The target is a rosid beta-galactosidase, possibly just one domain of it: MSQSPEVRLSCEHGWHIAAINFASFGTPEGKCGTFTPGNCHADMLTIVKKACIGQDGCSIPISAAKLGDPCPGVVKRFVVEALCSE

The starting binder is a nanobody, numbered sequentially along its chain: QVQLQESGGGLVQAGGSLRLSCAASGTIFSLSDAGWYRQAPGKERELVASISRGGSTNYADSVKGRFTISRDNAKNTVYLQMNSLKPEDTAVYYCAVILSRSGRVAILEVYWGQGTQVTVSS

Backbone model:
């Protein structure tokens, strides 16, 4: 039938996800090390931590129904930054 | 920063064809996975077709044999050729680009377009 949209976050081979530094659905700004929420922000930190911490990779749902919609009518993106360690 | 520009939607009679295009502006499209999603009124957004950076494709059962996803990395563009259109294909179609990087810091970024309406009349 239809497939739920999911995306995969993973570390390099032999490493695991030790921390989630940033997770947002909305209009985040910045780049690696400087991500900040924009005017539209659903905080995804808890959801991503539960799915990902301690694993070498994880699948994250990306539908608005699963993530919430902090600003209907605005084109949105999803950003996660994670720290990996041995 | 990645921006997505969709085109090619419109009104078409059942049995007809449309070709959707999604042009990505940015520096790393060749390292991205891409896909087309659709959302009809009152329904969840669903995957229609996907194409990996290496060219592997997947399709929803409802469109298999009728739709073809393709990519042109030189033009930073992903396409959806839709043939034999049916009224149940009526939806807003969204392009998506997935960027991921592994390393000491892993990053996942998902971008969507604004969507383009496809309406199939009988």
């Amino acid at each position: 039938m239809s497939q739920s949209p999911e995306v995969r976050l993973s570390c390099e081979h032999g490493w695991h996800i030790a921390a989630i530094n940033f997770a947002s659905f909305g209009t985040p700004e910045g780049k690696c090390g400087t991500f900040t929420p924009g005017n539209c922000h659903a905080d995804m930190l808890t959801i991503v931590k539960k799915a990902c911490i301690g694993q070498d990779g994880c699948s994250i749902p990306i539908s608005a129904a699963k993530l919430g919609d902090p600003c209907p009518g605005v084109v949105k993106r999803f950003v996660v930054e994670a720290l990996c360690s041995e | 920063q990645v921006q997505l520009q969709e085109s090619g939607g419109g009104l078409v009679q059942a049995g007809g064809s449309l070709r959707l295009s999604c042009a990505a502006s940015g520096t790393i499209f060749s390292l991205s996975d891409a896909g087309w999603y659709r959302q009809a009124p009152g329904k969840e957004r669903e995957l229609v077709a996907s194409i990996s950076r290496g060219g592997s494709t997947n399709y929803a059962d409802s469109v298999k044999g009728r739709f073809t996803i393709s990519r042109d990395n030189a033009k930073n563009t992903v396409y959806l050729q839709m043939n034999s259109l049916k009224p149940e294909d009526t939806a807003v179609y969204y392009c998506a680009v997935i960027l991921s990087r592994s390393g000491r810091v892993a990053i996942l970024e998902v971008y969507w377009g604004q969507g383009t309406q496809v309406t199939v009349s009988s």

Every structure and effect on binding described here comes from computation, not experiment.

## Variant 1

Problem: What does S102→T/I107→T, in the binder's CDR3 loop, do to the interaction with the target?

Solution: It is predicted to tighten it, and this variant becomes the template. Position 102 trades a hydrogen bond to the backbone of target S10 for packing against that residue. T107 keeps target C32 and swaps F35 for E81, while binder E109 picks up F35. Either threonine could be responsible.

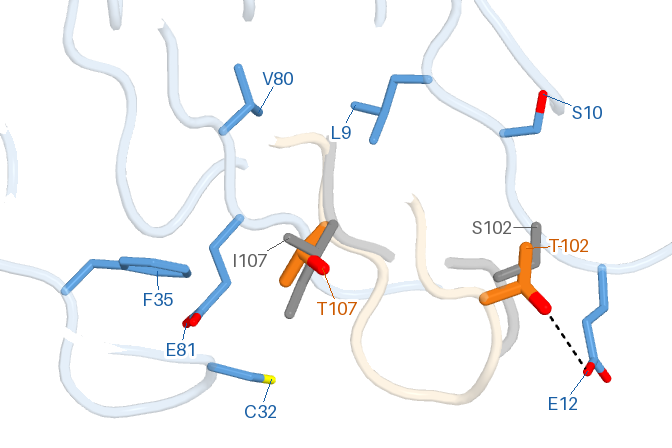
S102→T/I107→T near target S10, C32, F35 and E81, with old side chains gray, new ones orange and target residues blue. Here and below, any dashes link polar atoms that lie close in one sampled model; some don't hold up in repeat predictions, and the text doesn't count them.

## Variant 2

Problem: Weaker or stronger: the binder with G103→T/R104→L/A106→M?

Solution: Much weaker, by prediction, so the template stays. In the template, R104 and A106 form backbone hydrogen bonds with target C84 and A82. The variant has no reliable docked position, leaving the cause unclear.

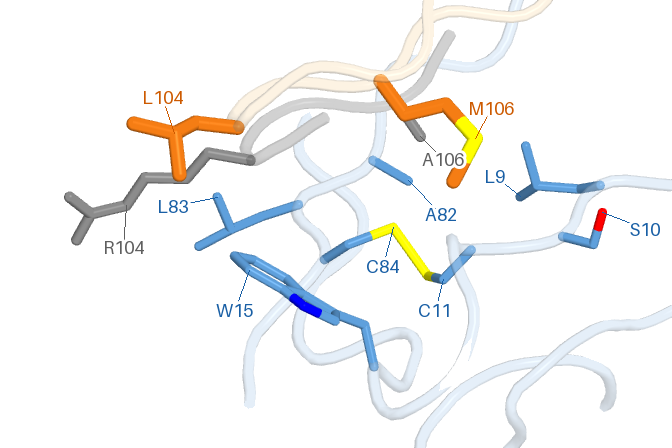
R104→L and A106→M near target W15, A82 and C84.

## Variant 3

Problem: Is binding lower or higher after R104→L alone?

Solution: Predicted binding is lower, and the replacement is dropped. Like arginine, leucine rests against target W15 and bonds to C84 through its backbone, so the contacts don't explain the loss.

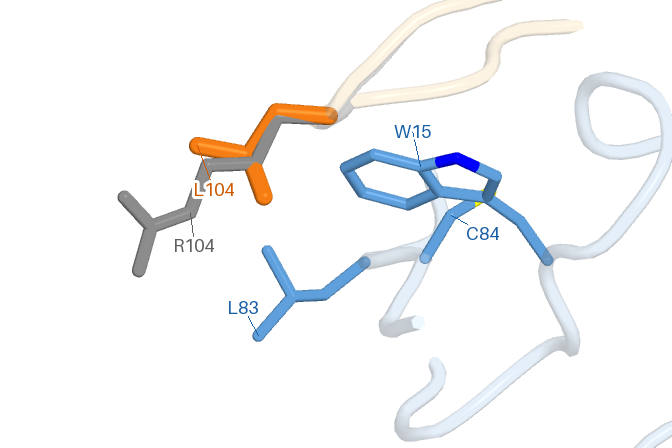
R104→L beside target W15 and C84.

## Variant 4

Problem: What does T102→I do to the interaction?

Solution: Nothing notable is predicted, and T102 stays. The contact shifts from target S10 to C11 and E12, suggesting that threonine's hydroxyl is dispensable here.

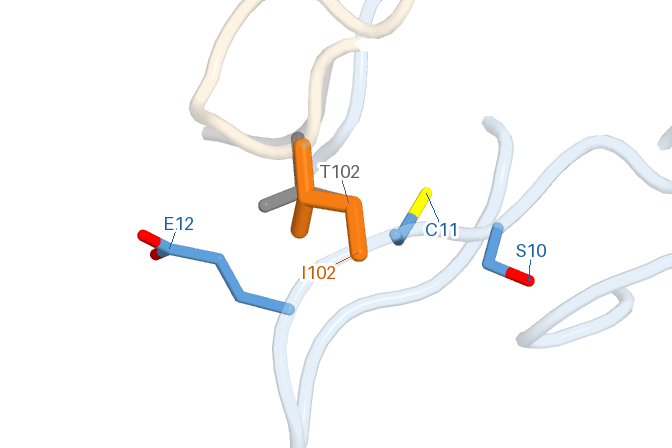
T102→I beside target S10, C11 and E12.

## Variant 5

Problem: Weaker or stronger: the binder with L108→W?

Solution: Weaker in the model, so leucine remains. L108 lies against V7, R8 and L9 on a target strand and makes a backbone hydrogen bond with V80. Tryptophan keeps all but the R8 contact and adds none, so its bulky double ring may fit poorly.

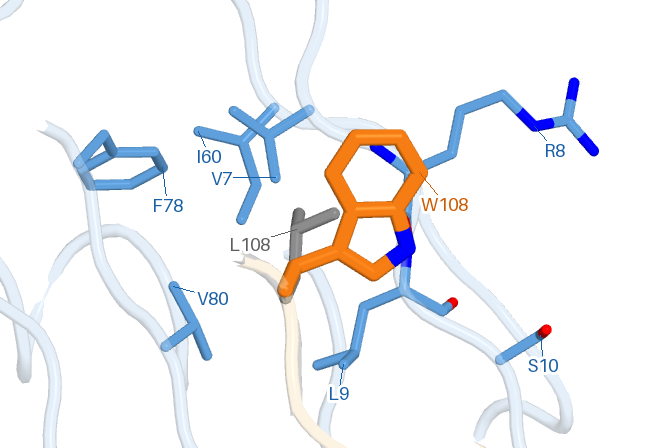
L108→W among target V7, R8, L9 and V80.

## Variant 6

Problem: Is binding lower or higher after V110→R?

Solution: It is expected to be lower, and the template stands. Arginine keeps the contact with target V7 and the backbone bond to F78, but no longer packs against F78. Binder W112 also loses target I62 and R77. A long, charged side chain probably suits this hydrophobic spot less than compact valine.

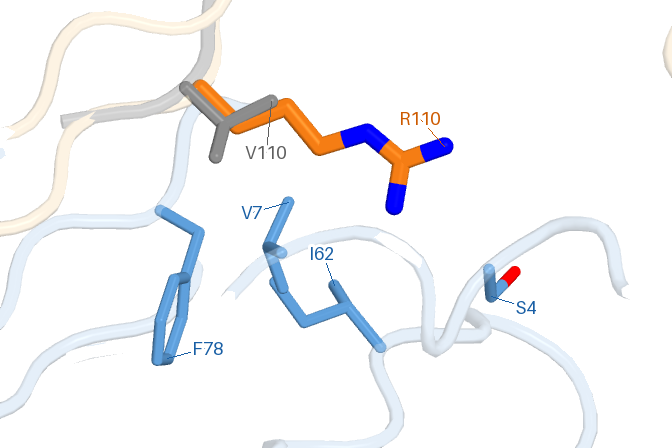
V110→R near target V7, I62 and F78.

## Variant 7

Problem: What does L108→F do to the interaction?

Solution: The modelled interaction holds about level, and L108 is kept. Phenylalanine gives up target R8 but reaches the hydrophobic side chains of I60, F78 and V80. Meanwhile, binder V110 shifts from target F78 to I62, and binder W112 loses target R77. The gains and losses may cancel.

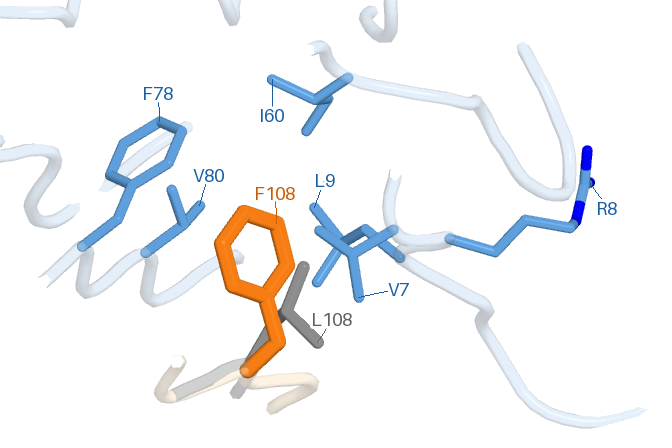
L108→F among target V7, L9, I60, F78 and V80.

## Variant 8

Problem: Weaker or stronger: the binder with L108→R?

Solution: Weaker, the prediction says, so it is set aside. Arginine adds a hydrogen bond to the backbone of target R8 but stops packing against R8 and L9. One polar bond seems a poor return for putting a charge in a greasy patch.

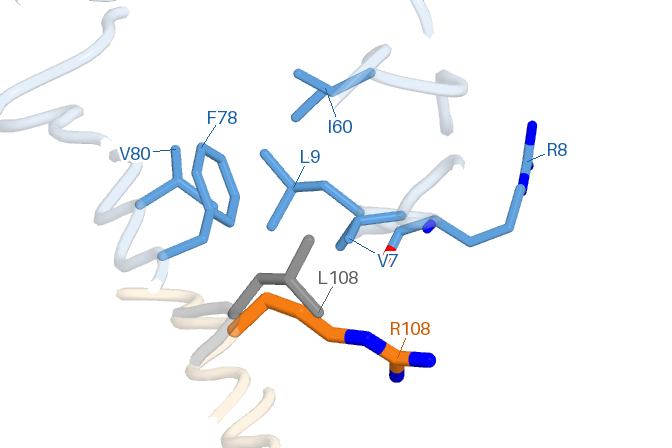
L108→R near target V7, R8 and L9.

## Variant 9

Problem: Is binding lower or higher after T107→R/V110→T?

Solution: Computed binding is far lower, and neither replacement is kept. R107 touches target F35 in place of E81. T110 gains a hydrogen bond to the backbone of target F78 but loses V7. A new salt bridge between binder E109 and target R77 does not rescue the variant, and the blame cannot be divided between the two replacements.

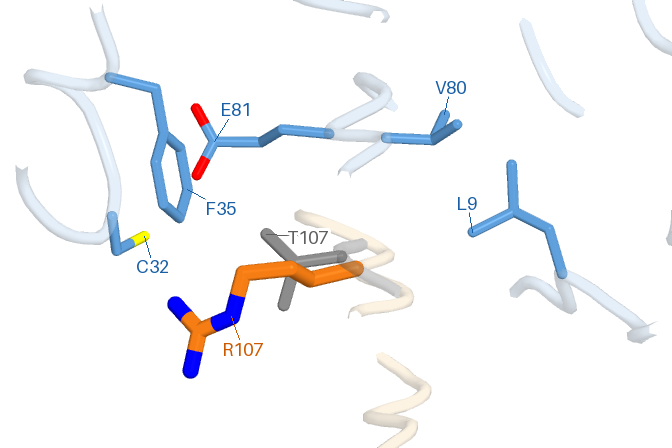
T107→R near target C32, F35 and E81.

## Variant 10

Problem: What does G103→R/T107→M/L108→W do to the interaction?

Solution: It is predicted to loosen it greatly, so the template stays. R103 only grazes target C84, and M107 trades E81 for F35. W108 leaves target V7 and R8 for S10 and A82, and binder V105 loses target C32. Tryptophan was unfavorable alone, and the other two replacements may add to the cost.

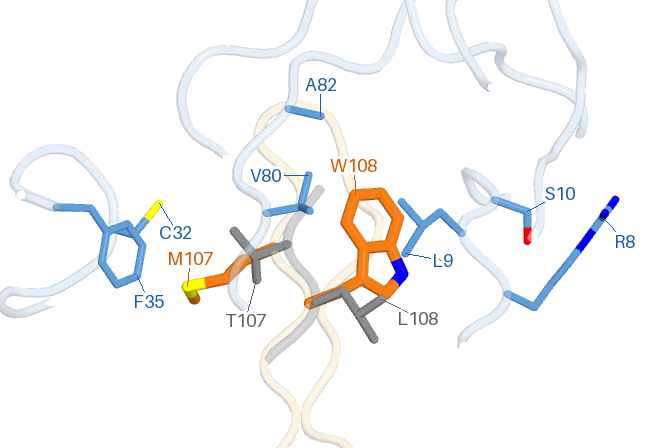
T107→M and L108→W near target L9, S10, C32, F35 and A82.

## Variant 11

Problem: Weaker or stronger: the binder with A34→P/S100→T/R104→P?

Solution: Stronger in the model, making this the new template. P34, in CDR1, has no lasting target contact, and T100 just brushes target R8. P104 gives up target W15 but retains the backbone bond to C84. Elsewhere, binder E44 gains a hydrogen bond to target S4, and binder I98 a contact with target V7. Proline restricts backbone motion and might steady the loops, though none of the three replacements is tested alone.

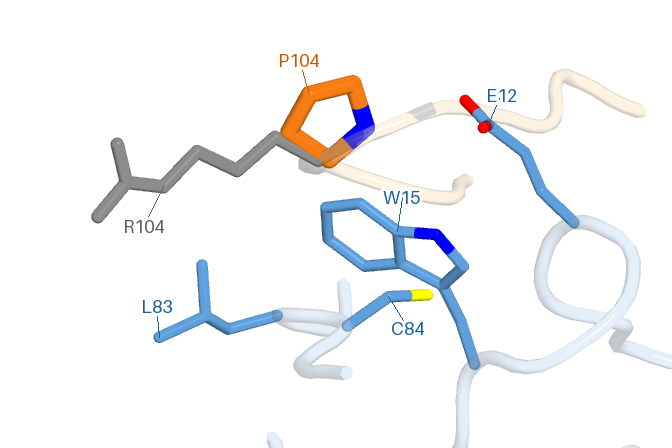
R104→P beside target W15 and C84.

## Variant 12

Problem: Is binding lower or higher after Y111→G?

Solution: Lower, by prediction, so tyrosine stays. Y111 packs against target R77, which glycine hardly reaches. Binder E109 forms a salt bridge with that arginine, but this apparently cannot make up for the missing ring or glycine's extra flexibility.

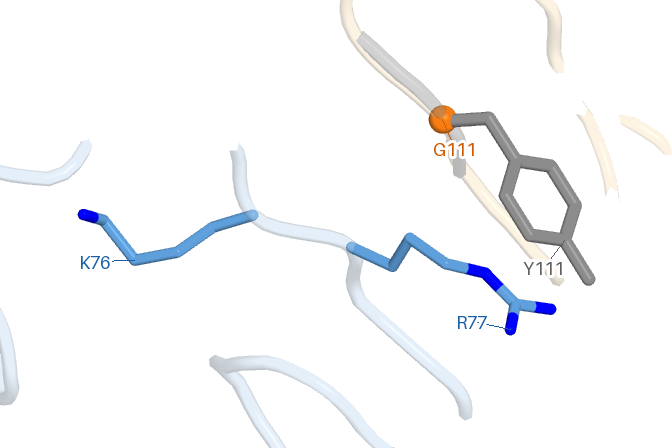
Y111→G beside target K76 and R77.

## Variant 13

Problem: What does L99→F do to the interaction?

Solution: It tightens the modelled interaction and gives the new template. Neither side chain makes steady contact with the target. However, binder L108 now packs against target I60 and V80, and binder T102 against target S10, while binder E109 loses target V79. The ring may act indirectly by shaping CDR3.

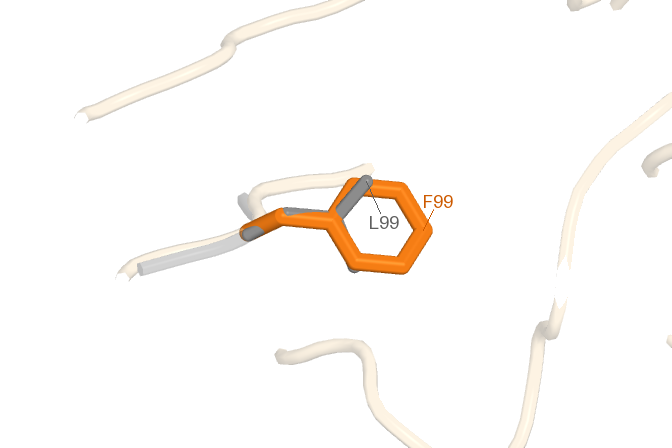
L99→F, with no target residue close enough to draw.

## Variant 14

Problem: Weaker or stronger: the binder with I98→Q/Y111→M?

Solution: It is expected to be much weaker, and both replacements are dropped. Q98 still touches target V7, and M111 still touches R77. But the contacts that arrived with F99 disappear, with binder L108 moving from target I60 and V80 to F78. Either replacement could have disturbed the loop.

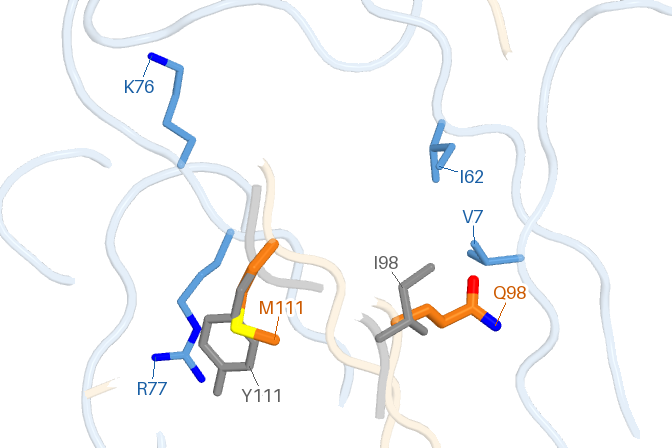
I98→Q/Y111→M near target V7 and R77.

## Variant 15

Problem: Is binding lower or higher after V105→M/L108→D/Y111→R?

Solution: Predicted binding is far lower, so the template stands. No dependable complex emerges. Plausibly, aspartate is costly among target V7, I60 and V80, and R111 repels target R77. M105 also replaces a valine that sat against target C32 and E81, and these effects cannot be separated.

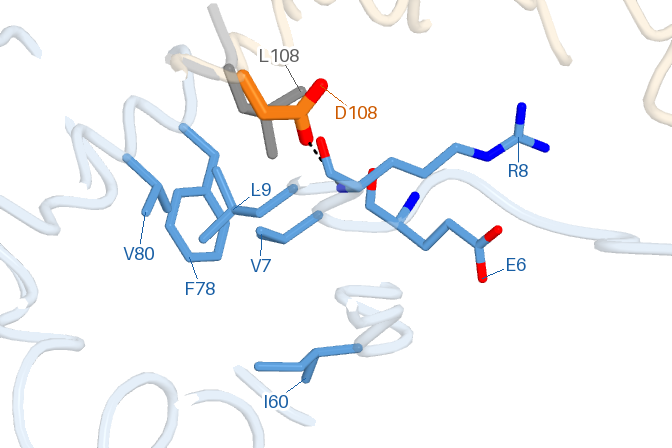
L108→D among target V7, I60 and V80.

## Variant 16

Problem: What does I98→Y do to the interaction?

Solution: It is predicted to loosen it sharply, and isoleucine stays. Tyrosine still touches target V7, but binder L108 again exchanges target I60 and V80 for F78, and framework E44 loses target A65. The same L108 shift accompanied Q98, suggesting that isoleucine's shape helps seat the loop.

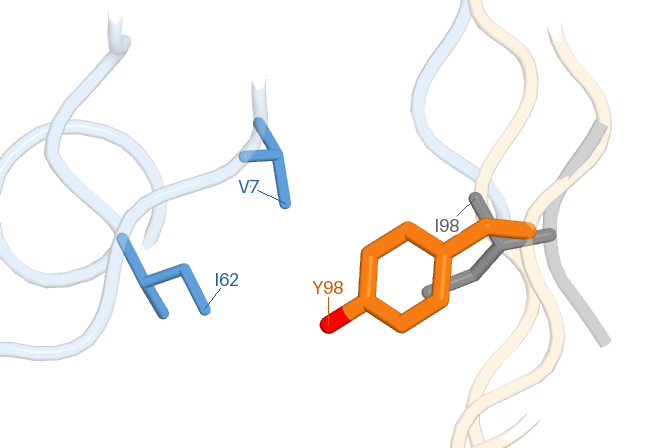
I98→Y near target V7 and I62.

## The final design

The best design is variant 13, predicted to bind far better than the start, with a confidently modelled interface. It carries A34→P/L99→F/S100→T/S102→T/R104→P/I107→T: QVQLQESGGGLVQAGGSLRLSCAASGTIFSLSDPGWYRQAPGKERELVASISRGGSTNYADSVKGRFTISRDNAKNTVYLQMNSLKPEDTAVYYCAVIFTRTGPVATLEVYWGQGTQVTVSS

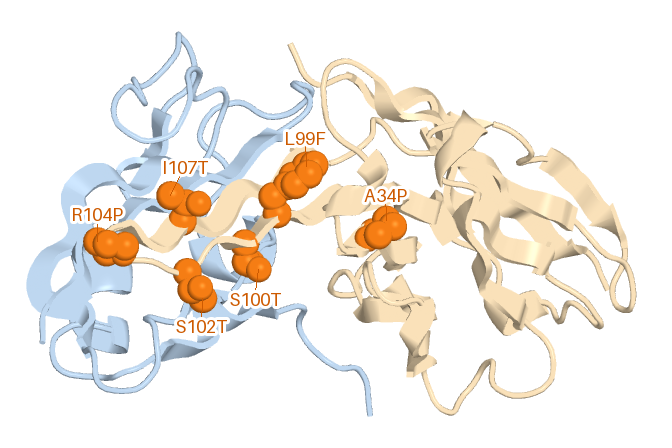
The final complex, with the target pale blue, the binder pale orange and side chains that differ from the start as orange spheres.

## What the target wants

The predictions favor a binder that runs alongside a target strand, with backbone hydrogen bonds from binder 104, 106, 108, 110 and 112 to target C84, A82, V80, F78 and K76.

Along that stretch, they favor leucine or phenylalanine at 108 for the hydrophobic patch around target V7, I60 and V80. Compact valine suits 110, tyrosine at 111 covers target R77, and framework W112 rests on target I62. Isoleucine at 98 meets target V7, while phenylalanine at 99 seems to help without touching the target.

Binder V105 and T107 sit against target C32 and E81, and position 102 accepts threonine or isoleucine. T107 and the prolines at 34 and 104 are supported only in combination with other replacements.

The predictions disfavor tryptophan at 108, arginine at 108 or 110, glycine at 111, tyrosine at 98 and leucine at 104. An added hydrogen bond or salt bridge is no sure gain where it comes with lost packing.